A glutamate on a strand of an M67 family metallopeptidase from Algoriphagus sits in unexpected company: it is charged, yet an isoleucine and a phenylalanine from our starting nanobody both lean on it. This enzyme is the target, and the site spans several strands and the helices beside them.

Target sequence: MLCITSSVFHQLLDEVEMVPEESCGFLFGKTENGDTKICEIMPVSNVSPDNKEVRFLIDGKDFMRAEKLADDNNLNLTGIYHTHLINSAYPSETDRVSAFPNFSYLIIAIPNLKYSDMKFWKLNKSNQFEEEAFRILN

Starting nanobody (a VHH of 117 residues): QVQLVESGGGLVQAGGSLRLSCAASGITFSSNTLAWYRQDPGKQRALVARITIFGYTKYDDSVKGRFTISRDNAKNTVHLQMNSLKPEDTAVYYCNANDPLDERDYWGQGTQVTVSS

Predicted complex (target, then binder):
């Protein structure tokens, strides 16, 4: 079962609302007995050379920093989040082709720069996104 | 066995500054989210400032630009620099540590801050 802590949920909203470009970052957590708890995030710059209102890209140096932060803090690098400025938390084809297996992908919809919905996605064996059920812990 | 001990509170005139400190034993601050809360009589504790294990901060709007939270993981301490103090900042201030994996909260005993006009 995938869950995020209340502090992560509120921190995500603080980071993404009112930002007029796709924002992104890393998700960190622990997995125990098949249950994954996401408890920390690392916001990073969107370095897409394309229109950042509809695309995101994470610098390879930020991937290396995220891996080091996970190791230093005895956490797993669990996934990546990014925003959609439209009212859809569904992944695009570009999102799919850029995705790594075994990562959870959090898409946060912020129509009019305000949170409306979020969904988790993970690549299946056919390299297609499947939605992951999740809970927000209180 | 976990102890959080606040210091640095006291009486100060409006416009003045205080630096609150919190030292911990029995817990490693480097793996905890750290925060300062305040409590007014008859009210629930309210967040003043928070700093994550990765160093990301959040401030209550009423203190933004005047207060600064910082952590010193090597000394196992967290600090709140309180500048441009106002009478409405008068409260008991509490140090908090939260383990992000088990979500357990640890609290200090509190320190009184009194800002006179």

Every structure and outcome here is computed, with no laboratory measurement behind it. Numbering runs sequentially along each chain rather than following an antibody scheme.

That glutamate is the target's E40. The binder's CDR2 loop covers it and its surroundings with I53, F54 and Y56, while K58 forms a salt bridge with target D14. In CDR3, P100 rests on target C39, and L101 makes a backbone hydrogen bond to target K37. Each mutant below adds one substitution to the best design so far and is compared with that design.

## F54->L

The binder's F54, in CDR2, lies against target F28, E40, I41, L69 and N73. Is F54->L a neutral change for predicted binding?

Result: No, it's detrimental. The mutant can't be placed on the target with confidence, so there are no new contacts to read. Leucine is still hydrophobic, but its shorter, branched side chain may not span this patch.

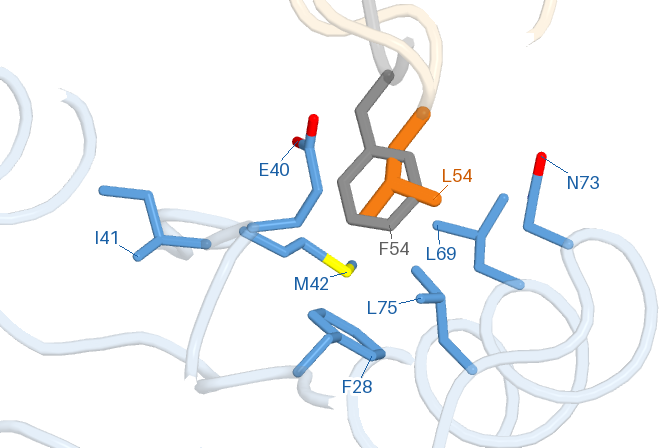
F54->L near target F28, E40 and L69, with the old side chain in gray, the new one in orange and target residues in blue. Each close-up shows one of several predicted models, with close polar atoms joined by dashes; the text counts only contacts that most of the models share.

## L101->N

In CDR3, L101 holds target K37 through a backbone hydrogen bond. Is the L101->N mutant predicted to be the better binder?

Result: No, it's predicted to be worse, and no reliable pose emerges. Asparagine can offer the same backbone bond, which suggests that the side chain matters too. A short, polar one may cover the neighbouring strands poorly.

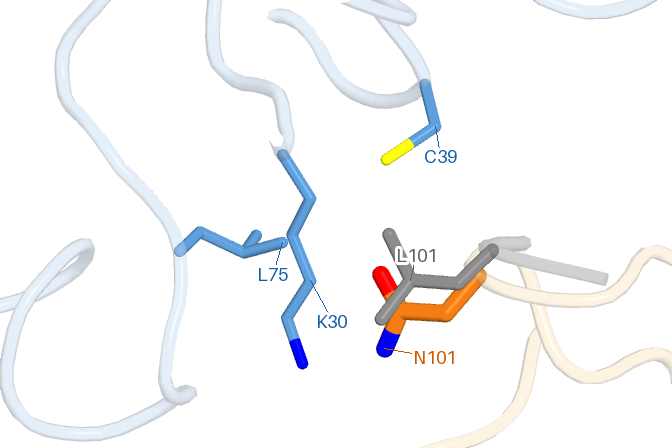
L101->N beside target K30, C39 and L75.

## Y56->K

The ring of Y56, in CDR2, rests on target M42 and P43. What's the verdict on Y56->K?

Result: Unfavourable, with weaker predicted binding. The binder's placement becomes uncertain. Methionine and proline offer a nonpolar surface, which is probably a poor partner for lysine's charged tip.

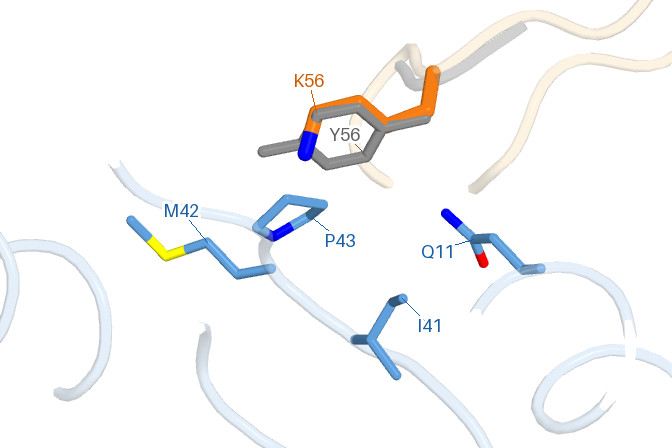
Y56->K laid onto the earlier design's pose, near target M42 and P43.

## L101->Y

Back in CDR3, the only steady contact of L101 is its backbone bond to target K37. Does L101->Y leave predicted binding unchanged?

Result: No, it's beneficial, and Y101 is carried forward. Tyrosine keeps the backbone bond, lies against target K30, E32 and K37, and hydrogen-bonds to E32. Nearby, binder E103 gains contact with target T5, while P100 eases off target C39. The lysines' long carbon stems probably give the ring a surface to rest on, with the glutamate a natural partner for its hydroxyl.

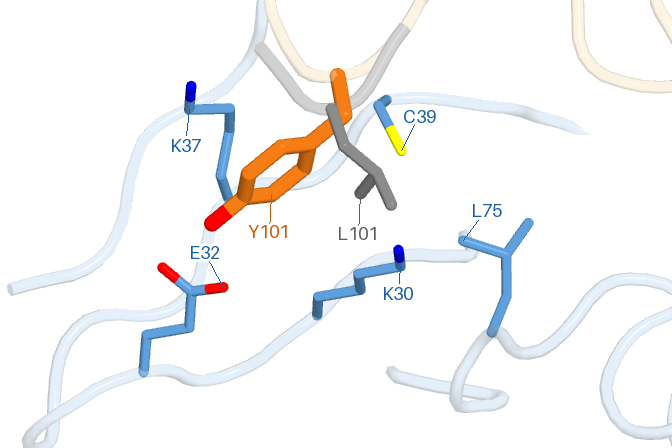
L101->Y among target K30, E32 and K37.

## F54->D

Binder F54 covers the hydrophobic F28, I41 and L69 of the target, along with E40 and N73. Is the F54->D mutant expected to bind better?

Result: No, far worse. No dependable pose is found, but the chemistry suggests a reason. Aspartate would give up water to bring a charge into a largely oily patch, only to meet another negative charge on target E40.

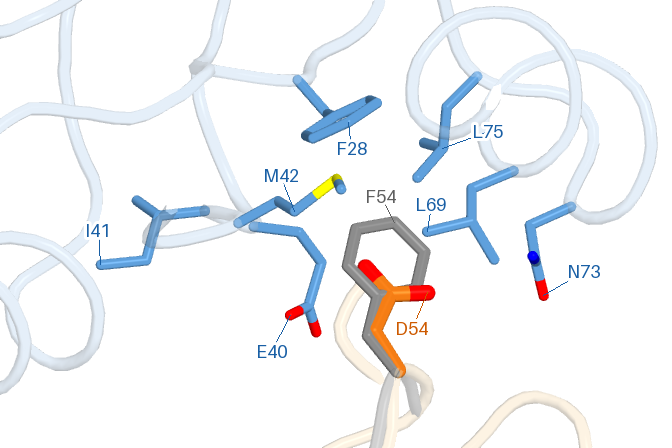
F54->D laid onto the earlier design's pose, near target F28, E40 and L69.

## P100->L

In the best design so far, P100 of CDR3 only grazes target T5, C39 and E40. What's the verdict on P100->L?

Result: Strongly unfavourable, with much weaker predicted binding. The complex is too uncertain to interpret. One possibility is that a bulky hydrophobic side chain crowds the target's polar groups here without offering them hydrogen bonds.

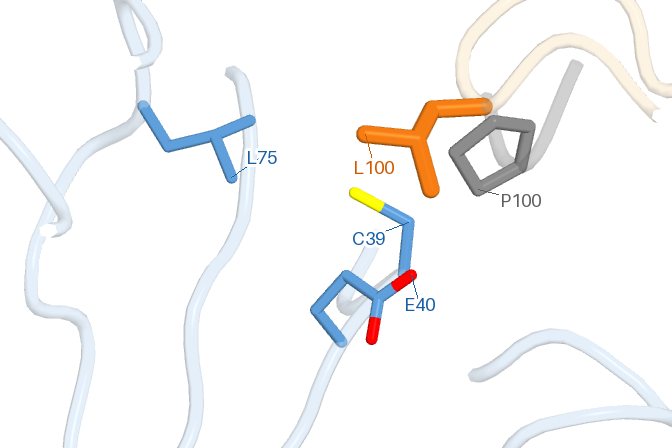
P100->L beside target C39, E40 and L75.

## Y56->V

Binder Y56 now touches target M42 and P43 and hydrogen-bonds to the P43 backbone. Is Y56->V neutral as far as modelled binding goes?

Result: No, it's beneficial, and V56 joins the best design so far. Valine keeps only the contact with target P43, so the contacts don't explain the gain. A compact, uncharged side chain may simply let CDR2 settle more comfortably.

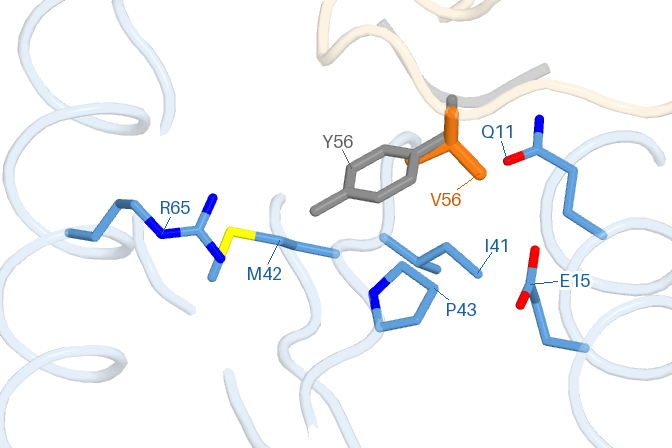
Y56->V near target E15, M42 and P43.

## F54->N

With V56 in place, binder F54 sits against target F28, E40 and L69. Is the F54->N mutant predicted to be the better binder?

Result: No, it's predicted to be far worse, with no trustworthy pose. Asparagine is uncharged, so charge alone is unlikely to explain the earlier aspartate result. Both side chains are short and polar, and probably can't replace the nonpolar surface of the ring.

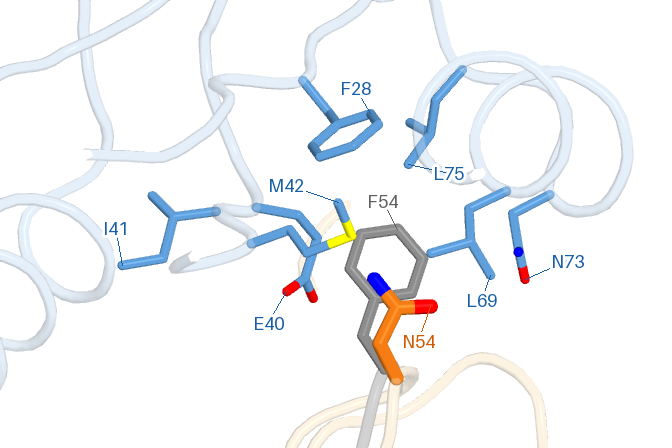
F54->N laid onto the earlier design's pose, beside target F28, E40 and L69.

## N98->H

Near the start of CDR3, N98 has no consistent contact with the target. What's the verdict on N98->H?

Result: Favourable: predicted binding improves, and H98 is kept. Histidine hydrogen-bonds to S7 on a target helix, and binder F54 regains contact with target N73. The imidazole ring reaches a little farther than asparagine's amide, which may be enough to meet the serine.

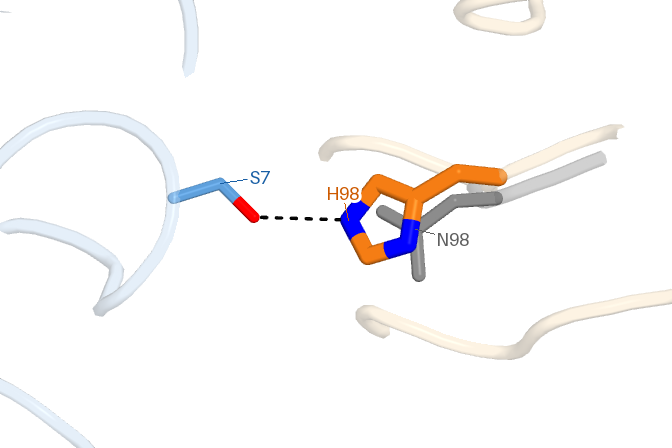
N98->H next to target S7.

## V56->E

In CDR2, V56 leans on target P43. Is V56->E a neutral change for predicted binding?

Result: No, it's severely detrimental. The new glutamate lands close to target E15, and a salt bridge between binder R50 and target D14 disappears. Repulsion from this acidic stretch of helix is the likely cause. With lysine also unfavourable, position 56 seems to suit neither charge.

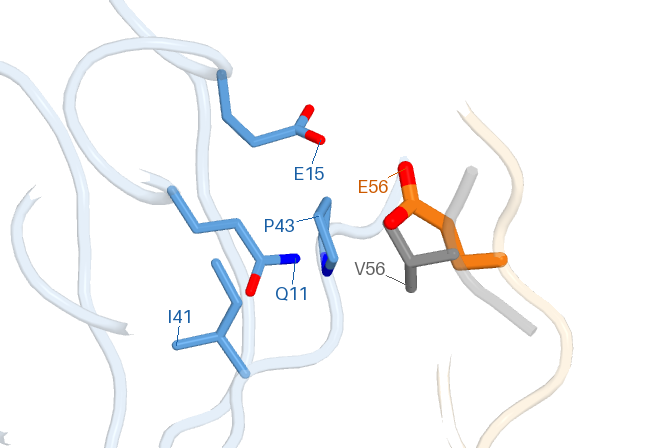
V56->E near target Q11, E15 and P43.

## I53->Q

The binder's I53, also in CDR2, presses against target E40 and N73. Is the I53->Q mutant expected to bind better?

Result: No, it's predicted to be comparable, so I53 stays. Glutamine still touches target E40 and adds a hydrogen bond to it, but loses N73. The gain and the loss may roughly cancel.

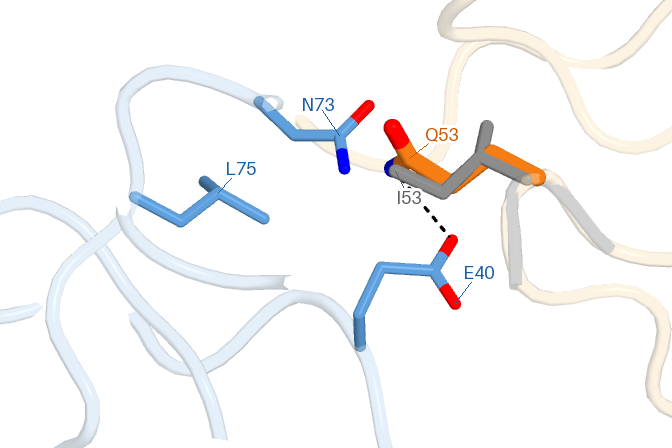
I53->Q beside target E40, N73 and L75.

## F54->M

Binder F54 currently contacts target F28, E40, L69 and N73. What's the verdict on F54->M?

Result: Neutral. Predicted binding is about the same, and F54 stays. Methionine reaches target F28, E40 and L69, missing only N73. Its long, flexible, nonpolar chain can apparently follow this surface better than branched leucine, so an aromatic ring looks optional.

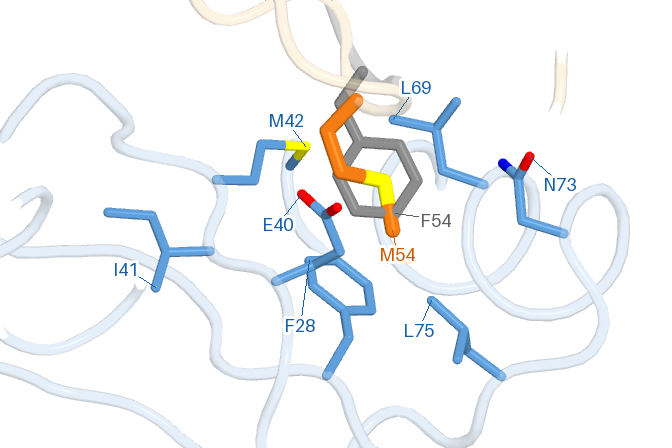
F54->M among target F28, E40, L69 and N73.

## T33->I

Over in CDR1, T33 just brushes target E40. Does T33->I leave modelled binding unchanged?

Result: No, it's detrimental. Isoleucine makes firmer contact with target E40, and binder F54 picks up target I41, so the contacts alone don't account for the drop. Replacing a hydroxyl with hydrocarbon may leave the E40 carboxylate in less comfortable surroundings.

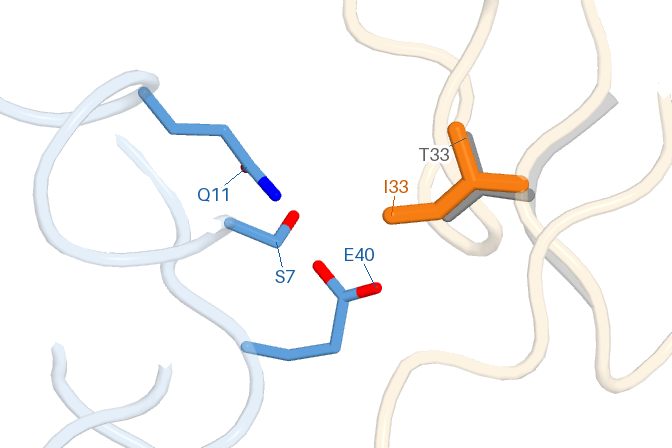
T33->I near target S7, Q11 and E40.

## Y101->V

In CDR3, Y101 lies across target K30, K37 and C39, hydrogen-bonds to E32 and retains the backbone bond to K37. Is the Y101->V mutant predicted to be the better binder?

Result: No, it's predicted to be worse. Valine keeps only the K30 contact and the backbone bond. Binder R50 gains contact with target Q11, but binder E103 loses its hydrogen bonds to the backbone of target S6 and S7. Tyrosine's reach and hydroxyl may therefore help position the rest of the loop.

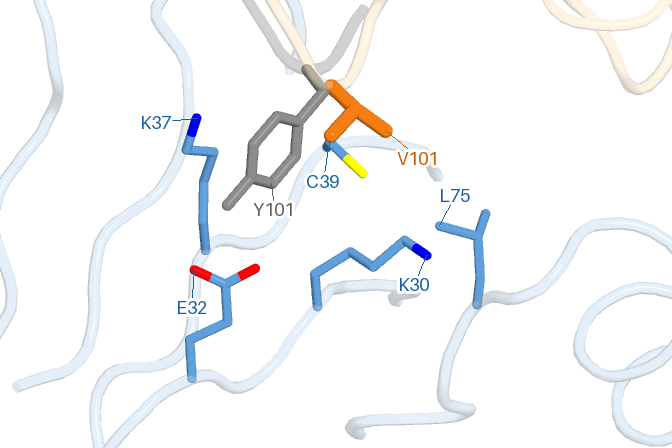
Y101->V beside target K30, E32, K37 and C39.

## P100->F

Binder P100 now rests against target E40. What's the verdict on P100->F?

Result: Strongly unfavourable, with far weaker predicted binding. The ring touches target C39, E40 and L75, while binder F54 trades target N73 for I41. The added contact evidently doesn't help. As with leucine, hydrophobic bulk may cover polar groups and leave them without partners.

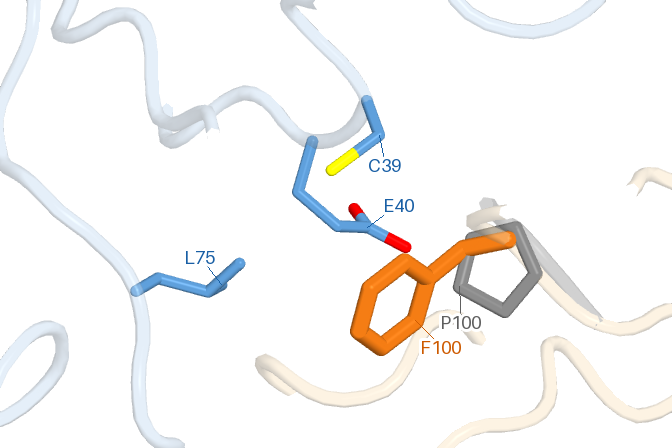
P100->F beside target C39, E40 and L75.

## P100->N

The same CDR3 proline remains in the best design so far, touching target E40. Is P100->N neutral as far as predicted binding goes?

Result: No, it's beneficial, and N100 is carried forward. Asparagine hydrogen-bonds to target S7, Q11, E40 and the C39 backbone, makes a backbone bond to T5, and nestles against V8 and C39. Binder E103 gives up its packing against target T5. A small amide that both donates and accepts hydrogen bonds seems well matched to this polar junction of helix and strand, offering what proline, leucine and phenylalanine cannot.

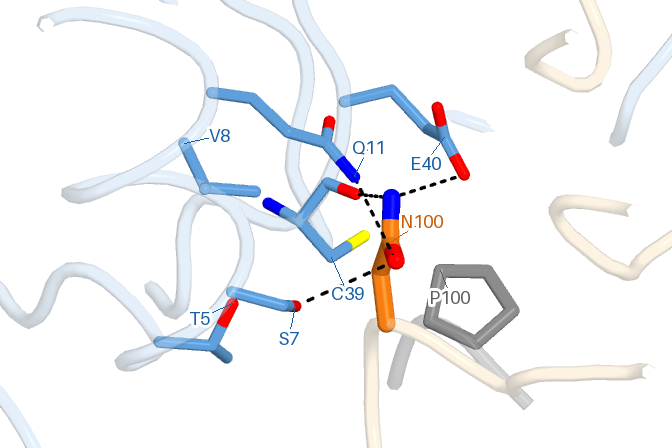
P100->N among target T5, S7, V8, Q11, C39 and E40.

## G55->L

G55 sits between F54 and V56 in CDR2 and makes no lasting contact with the target. Is the G55->L mutant expected to bind better?

Result: No, it's predicted to be comparable, and G55 stays. Leucine finds no steady partner either, probably because it points away from the interface.

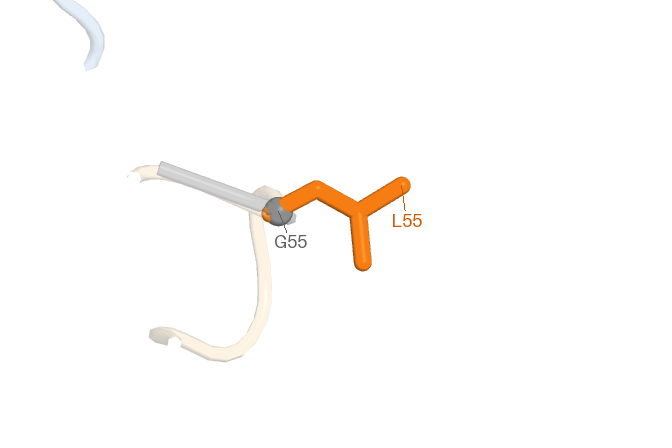
G55->L, with no target residue close enough to be drawn.

## What this target wants

The overall best design combines L101->Y, Y56->V, N98->H and P100->N. It is predicted to bind far better than the starting nanobody, and its interface is modelled with confidence.

Final sequence: QVQLVESGGGLVQAGGSLRLSCAASGITFSSNTLAWYRQDPGKQRALVARITIFGVTKYDDSVKGRFTISRDNAKNTVHLQMNSLKPEDTAVYYCNAHDNYDERDYWGQGTQVTVSS

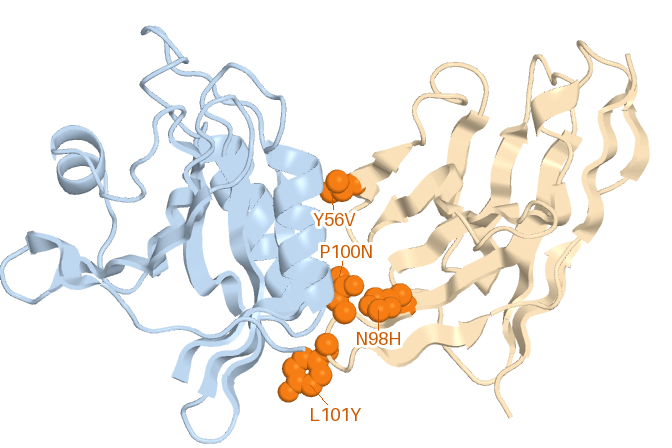
The whole final complex, with the target in pale blue, the binder in pale orange and the side chains that differ from the start as orange spheres.

In CDR2, the predictions favour a nonpolar side chain with enough reach at position 54, either phenylalanine or methionine, over target F28, E40 and L69. Position 56 does best with a compact, uncharged valine against target P43. Position 53 accepts isoleucine or glutamine, and 55 accepts glycine or leucine. Binder R50 and K58 both form salt bridges with target D14, though no substitution tests their contribution.

In CDR3, the predictions favour hydrogen-bonding side chains sized to their surroundings. Histidine at 98 reaches target S7, asparagine at 100 links target S7 and Q11 with C39 and E40, and tyrosine at 101 lies along target K30 and K37 while bonding to E32. Binder E103, also untested, adds hydrogen bonds to target T5, S6 and S7.

The choices to avoid, by these predictions, are leucine or short polar residues at 54, a charge at 56 (especially a negative one near target E15), hydrophobic bulk at 100, short side chains at 101, and isoleucine at 33. Around target E40, the favoured binder brings nonpolar cover from CDR2 and a small polar partner from CDR3.